A proline in a loop near the N terminus of the target, a HIT domain-containing protein from the Terrabacteria group, offers a rigid, nonpolar ring to the starting nanobody. The rest of the site lies mainly along a helix near the C terminus.

The target sequence is MPDECSLCHPDLAPKLMTSEAWMLILNHNQNLLGKCFLALNRHLEAVTALTTEEWLDLQVHLRRATDMLISAFQPDHFNYAFLQNQDRHVHLHIMPRYAAPRTFGGSTFIDPDYPSHYAVPAPVHRLPTGQFAALAGYLQQRLQ

The starting nanobody has the sequence EVQLVESGGGLVQAGGSLRLSCVASGITLSDDVLAWYRQPPGNERDWVATIDKDETFYADSVKGRFTVSRDNAKNTLYLQMNSLEPEDTATYYCWDFNKKIWGQGTLVTVSS

Predicted complex (target, then binder):
Amino acid sequence: MPDECSLCHPDLAPKLMTSEAWMLILNHNQNLLGKCFLALNRHLEAVTALTTEEWLDLQVHLRRATDMLISAFQPDHFNYAFLQNQDRHVHLHIMPRYAAPRTFGGSTFIDPDYPSHYAVPAPVHRLPTGQFAALAGYLQQRLQ
Amino acid sequence: EVQLVESGGGLVQAGGSLRLSCVASGITLSDDVLAWYRQPPGNERDWVATIDKDETFYADSVKGRFTVSRDNAKNTLYLQMNSLEPEDTATYYCWDFNKKIWGQGTLVTVSS
Repeated sequence: MPDECSLCHPDLAPKLMTSEAWMLILNHNQNLLGKCFLALNRHLEAVTALTTEEWLDLQVHLRRATDMLISAFQPDHFNYAFLQNQDRHVHLHIMPRYAAPRTFGGSTFIDPDYPSHYAVPAPVHRLPTGQFAALAGYLQQRLQ
Repeated sequence: EVQLVESGGGLVQAGGSLRLSCVASGITLSDDVLAWYRQPPGNERDWVATIDKDETFYADSVKGRFTVSRDNAKNTLYLQMNSLEPEDTATYYCWDFNKKIWGQGTLVTVSS
């Protein structure tokens, strides 16, 4: 139901980036440092129903998001996935992968399963609100 | 009504200083995570600084020049801006992460 879809009615919180068709949103669970997703600006549940224009806009902005994460943390690999198991609204997960630990804001981040499949279910690593906000701001500065 | 109201903007020469204030009404800011953002002309709103209790965080472009602080007795968030540069020209907004509200903005113009 569109009225109950959180991605149709995102709160007023700052996004990392918005485009004509997509919003780049930092994931609240930072088990993988910089994990974020691109959510479609309209409610659509089938990836195969994206328009040509939406696909082209995704190409541009996925590159921008990836370059942002490279500039920020130099991940060793990326996993990209449309999953939509709980939120059916089209969104593309961007999961940076790390062979060695990274630090941000006094916290240490590890990817214990690298180079294997990321953990399912994801372990929970929620940052305090101030650190999460700082991470989002740090990433936003690295968007070109 | 619940509002955040910024003030202290204006025209200043490069190298000068300004202090911005963000006063809350209808809510208490004292435990909230608060931030300053700015929107340069023709651009998106960029993060400037965040304060969370005793911790402060700054964008690279303002670190060392800007200081975020709060005064709980006055229910006010501050941004002290020193060594201002023309690139600091923007409308400055305060944001409350807990209550998810923006202020109306205050314009800062830094002339060369």

Numbering runs sequentially along each chain and follows no antibody scheme. All structures are computed, and every outcome rests on a prediction of the interface, with no affinity measured.

Initially, binder Y37, W95 and W102 gather around that proline, target P14, and binder K100 forms a salt bridge with target D11. Binder V33, W47, D52, F57, A59 and F97 line the helix from target T129 to Q141, while binder D60 pairs with target R142. Each mutant is built on and compared with the reference, the best design up to that point.

The V33L/F97L/K100P mutant, modelled with the target, is seemingly a much weaker binder. In the reference, binder V33 (CDR1) and F97 (CDR3) share target T129, F97 also reaches target A133, and K100 (CDR3) pairs with target D11. The mutant cannot be placed reliably, so its contacts are unknown. Losing an aromatic ring, removing a charge or constraining CDR3 with proline could each contribute.

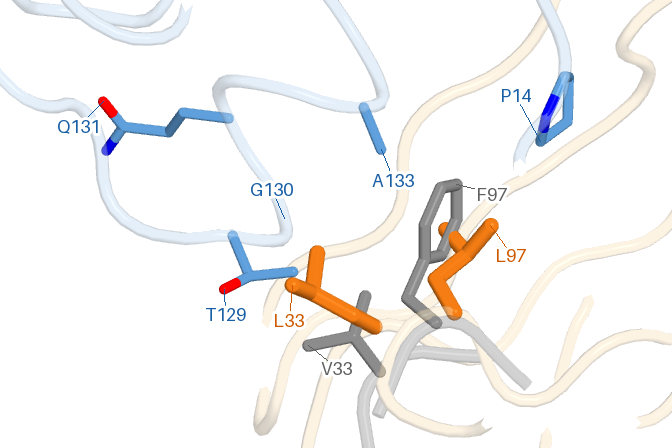
F97L and V33L are superimposed on the earlier pose near target T129 and A133, with old side chains gray, new ones orange and target residues blue. Throughout, dashed lines are the polar contacts of just the one model drawn; the text counts only contacts that most of the models share.

Carrying T50I in CDR2, the predicted complex appears far less stable than the reference. The threonine only grazes target G130 and A133, and the isoleucine mutant finds no convincing orientation. Replacing a hydroxyl with extra bulk near the backbone may crowd this spot.

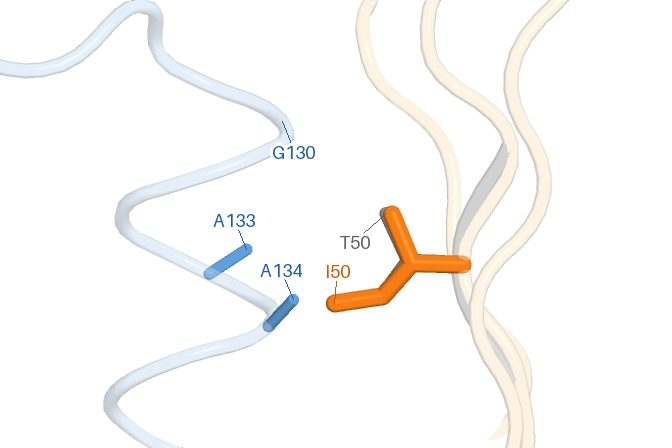
T50I is overlaid on the earlier pose beside target G130, A133 and A134.

Relative to the reference, V33I/D52E/F57Q is predicted to make the nanobody a much poorer binder. The original residues cover the start of the helix: V33 meets target T129, D52 in CDR2 hydrogen bonds to the target G130 backbone, and F57, also in CDR2, lies over target G130, Q131 and A134. No dependable complex emerges, and the three effects cannot be separated.

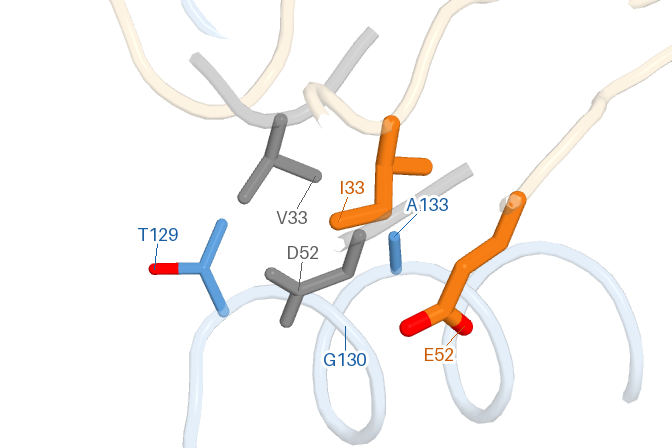
V33I and D52E are shown with target T129, G130 and A133.

The model indicates that F57T/A59T/F97N greatly weakens the interface, leaving the binding mode unresolved. Two phenylalanines that cover the helix give way to small polar residues, and A59 in CDR2, next to target Q141, becomes bulkier. Lost nonpolar surface is a plausible cause, though no single mutation can be blamed.

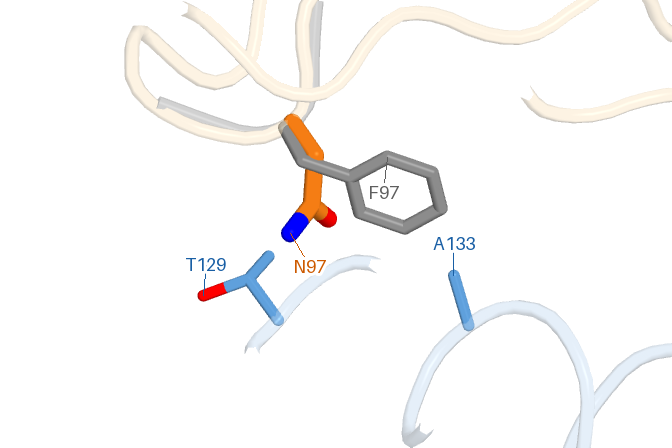
F97N is superimposed on the earlier pose near target T129 and A133.

The expectation for F57Q alone is that it strengthens binding. Glutamine gives up the ring's contacts with target G130 and Q131 but stays against target A134 and hydrogen bonds to its backbone, something phenylalanine cannot do. Elsewhere, binder Y58 gains a backbone hydrogen bond to target Q141 and binder N98 reaches target T129, while binder R45, W47 and D52 lose hydrogen bonds. The benefit may therefore involve a broader resettling on the helix. F57Q enters the reference.

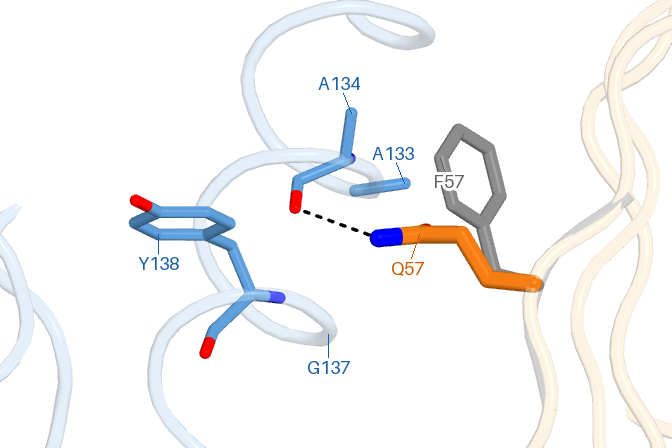
F57Q is shown with target A133, A134, G137 and Y138, with the old binder placed on the new pose.

If the binder takes on K100M, its predicted engagement with the target is enhanced. In the current reference, the lysine no longer holds its salt bridge or any other lasting contact. Methionine rests against target D11, and framework residue E44 of the binder gains a hydrogen bond to target T18. An uncharged chain may settle against the loop more readily than an unpaired lysine. K100M is retained.

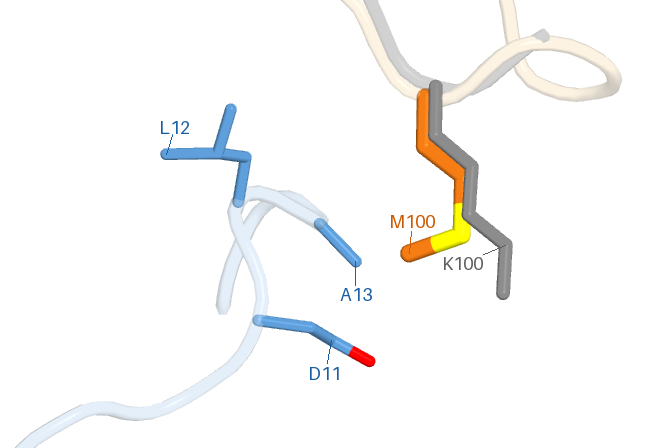
K100M is shown beside target D11, L12 and A13.

Modelled in complex, the W95F mutant is seemingly no different as a binder. Phenylalanine at this CDR3 position touches target L12, A13 and P14 just as tryptophan does, suggesting that the smaller ring suffices to cover the loop. Some hydrogen bonds are exchanged elsewhere, and binder E44 gains a salt bridge to target R64, without net benefit. The reference keeps W95.

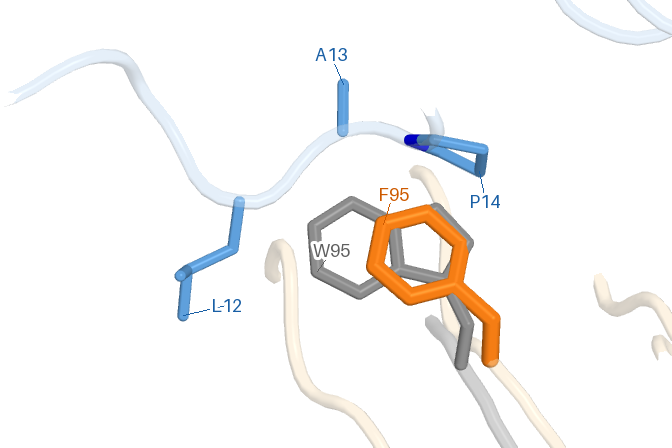
W95F is shown against target L12, A13 and P14.

With D52E, the computed complex appears much less stable than the reference. Both acids make only marginal contact with target G130, and the one change elsewhere is that binder W47 stops leaning on target Q140. These contacts do not explain so large an effect from one added methylene, and D52 stays.

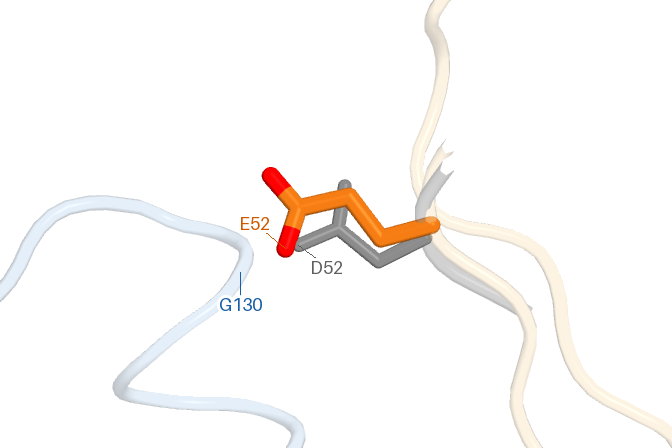
D52E is shown next to target G130.

Compared with the reference, T50L yields a binder predicted to be equivalent. Leucine sits against target A133 and A134, a nonpolar patch that threonine hardly reaches. Binder R45 and W47 regain backbone hydrogen bonds to target Q140, but Q57 and Y58 lose theirs to the helix, perhaps cancelling the gain. Leucine branches farther from the backbone than isoleucine, which may explain why it is tolerated. The reference is unchanged.

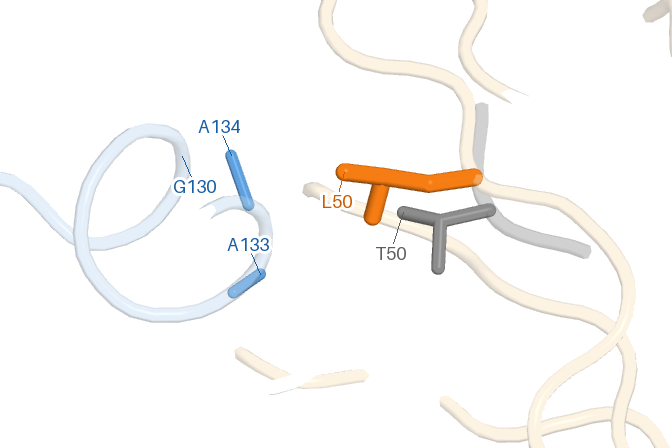
T50L is shown with target G130, A133 and A134.

According to the model, D52Y/Q57F/M100K severely weakens the interface, and no trustworthy placement is found. The mutant undoes both accepted mutations, giving up the Q57 hydrogen bond to target A134 and the M100 contact with target D11. It also puts a large ring where D52 skims target G130, although the cost of that change is not isolated.

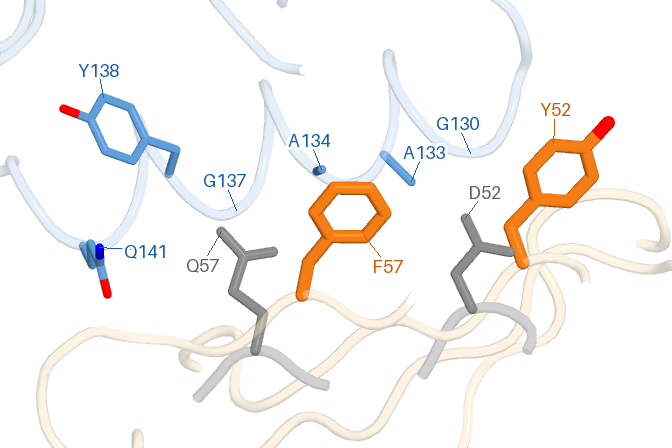
Q57F and D52Y are shown along the target helix, including G130, A134, G137 and Q141.

M100Y is expected to leave binding essentially unchanged. Tyrosine keeps the contact with target D11 and extends to target A13, while binder D60 takes over from Y58 in hydrogen bonding to target Q141. The position seems to accept either large, uncharged side chain, with no reward for the added contact. Methionine remains in the reference.

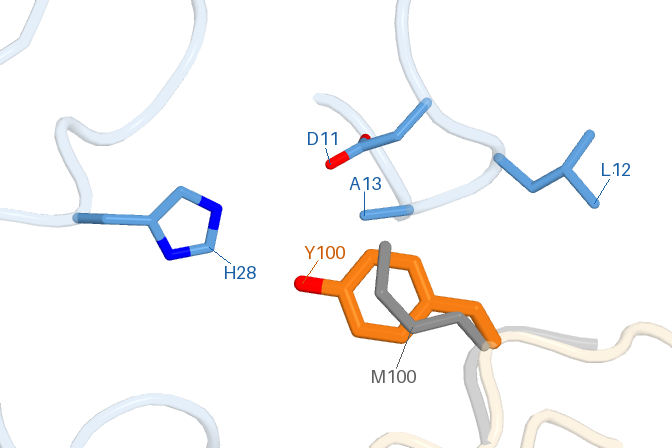
M100Y is shown with target D11, L12, A13 and H28.

Once the binder acquires T50L/Y58F/A59R, all in CDR2, its engagement will likely be enhanced. Leucine again covers target A133 and A134, and F58 scarcely meets target Q141, to which Y58 made a backbone hydrogen bond. Arginine reaches much farther than alanine, lying along target Q141 and hydrogen bonding to target Q140. Binder D46 and the W47 backbone also bond to Q140, although Q57 loses its bond to target A134. Since T50L alone is neutral, the arginine is an attractive explanation, but this mutant does not isolate it. All three mutations are carried forward.

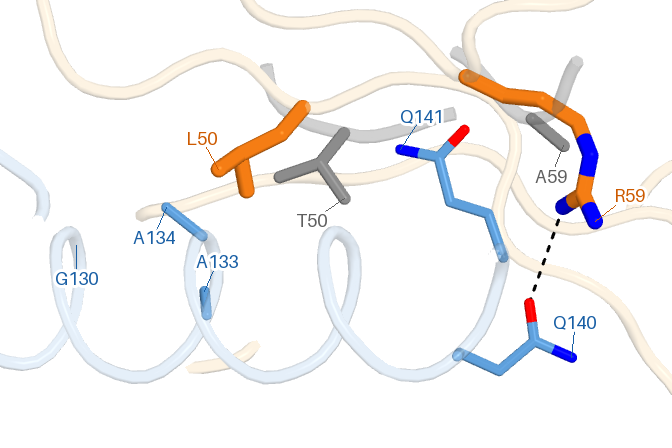
T50L and A59R are shown with target G130, A133, A134, Q140 and Q141.

The F97I mutant is, in the modelled complex, seemingly a far weaker binder. Phenylalanine lies on target A133, whereas the isoleucine mutant has no well-defined position on the target. Both residues are hydrophobic, so the flat shape or longer reach of the ring probably matters, consistent with the earlier mutants carrying leucine or asparagine here.

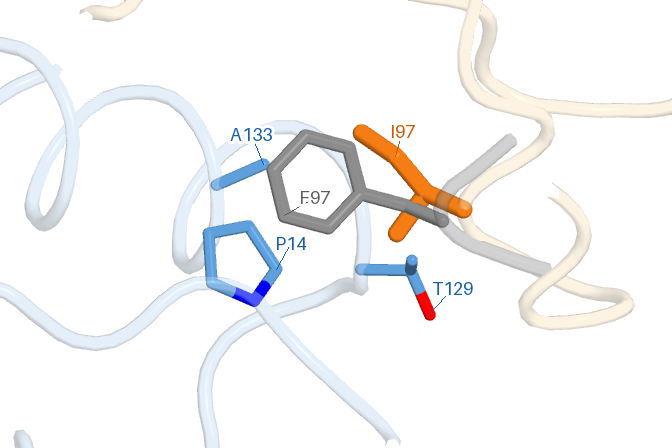
F97I is shown near target P14, T129 and A133.

Bearing V33S, the predicted complex appears less stable than the reference. Valine contacts target T129 and G130, and serine trades this for a hydrogen bond to the G130 backbone. The salt bridge between binder D60 and target R142 also disappears. The new bond apparently does not repay the lost nonpolar contact, and V33 is kept.

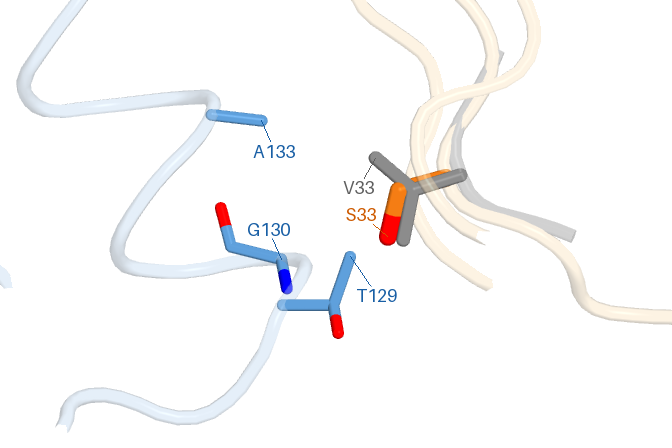
V33S is shown with target T129, G130 and A133.

Against the reference, L50I/D52G/F97G makes the nanobody a far poorer binder in the prediction, with no credible docking. The glycines remove side chains that touch target G130 and A133 and may loosen their loops, while isoleucine replaces the leucine over target A133 and A134. All three positions have already proved sensitive, so any could be responsible.

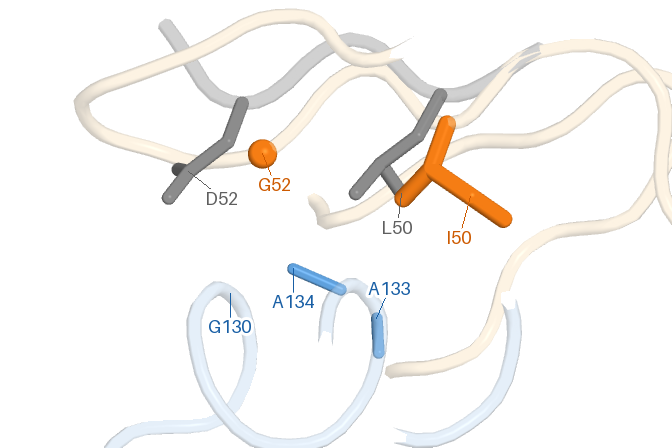
L50I and D52G are overlaid on the earlier pose near target G130, A133 and A134.

Modelling suggests that W95T substantially weakens the interface. Threonine makes no persistent contact where tryptophan covers target L12, A13 and P14. Binder M100 now touches target L12, but binder E44 and D46 lose their hydrogen bonds to target T18 and Q140. Together with the neutral W95F, this suggests that the loop needs a large nonpolar face, though not specifically tryptophan.

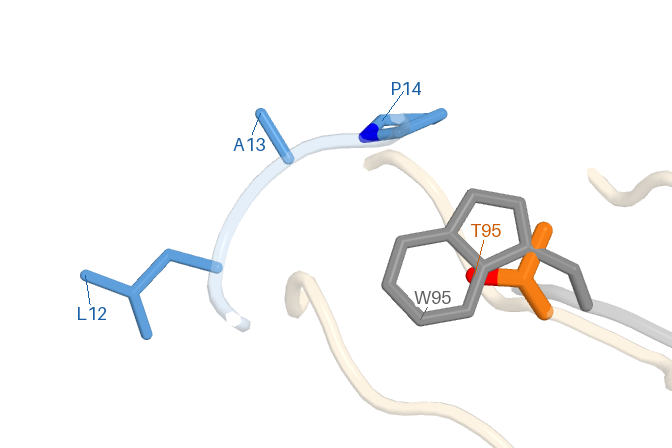
W95T is shown beside target L12, A13 and P14.

The forecast for R59Q is that it greatly weakens binding. The shorter, neutral glutamine loses the hydrogen bond to target Q140 and only brushes target Q141. The bonds from binder D46 to target Q140 and from binder D60 to target R142 vanish too. Arginine thus seems to organize this polar cluster, perhaps through both its length and its charge, and it is retained.

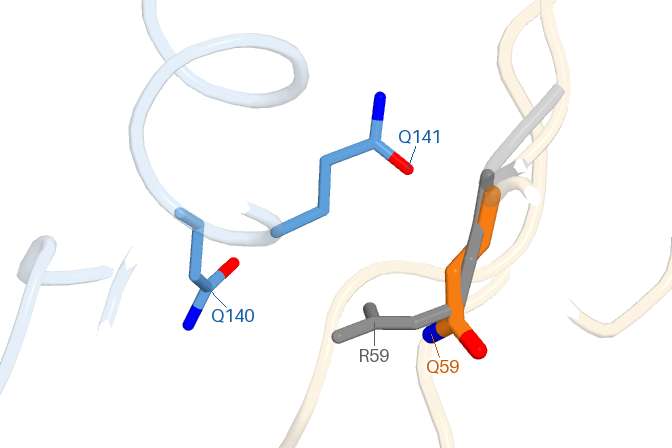
R59Q is shown with target Q140 and Q141.

The best design overall carries T50L, F57Q, Y58F, A59R and K100M. Its interface is modelled with confidence, and it is predicted to bind far better than the starting nanobody.

Its sequence is EVQLVESGGGLVQAGGSLRLSCVASGITLSDDVLAWYRQPPGNERDWVALIDKDETQFRDSVKGRFTVSRDNAKNTLYLQMNSLEPEDTATYYCWDFNKMIWGQGTLVTVSS

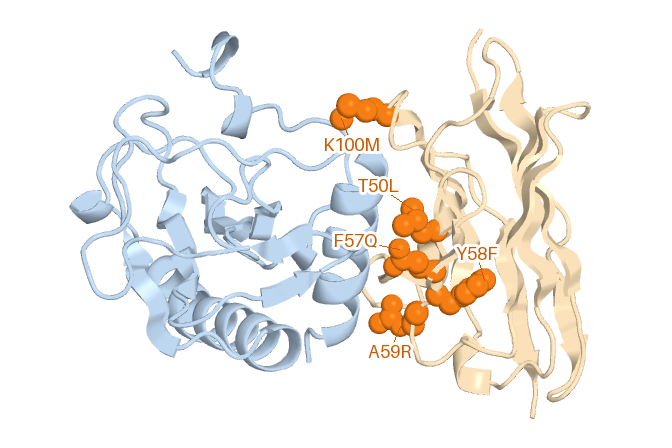
The final complex is shown with the target pale blue, the binder pale orange and side chains that differ from the start as orange spheres.

For this target, the predictions favor aromatic cover of the loop around P14, with tryptophan or phenylalanine at binder position 95 supported by the unmutated Y37 and W102. Beside target D11, methionine or tyrosine suits binder position 100, and a positive charge is unnecessary. The start of the helix, target T129 to A134, is best served by binder V33, F97 and the short acid D52, with leucine or threonine at position 50. Glutamine is preferred to phenylalanine at binder position 57, although its hydrogen bond does not persist in the final design. Farther along, target Q140, Q141 and R142 call for polar partners, with binder R59 flanked by D46 and D60.

The predictions disfavor isoleucine at binder position 50 or 97, glutamate at 52, serine at 33, threonine at 95 and glutamine at 59. Shape appears to matter as much as chemical class, since even conservative substitutions facing the helix can be very costly.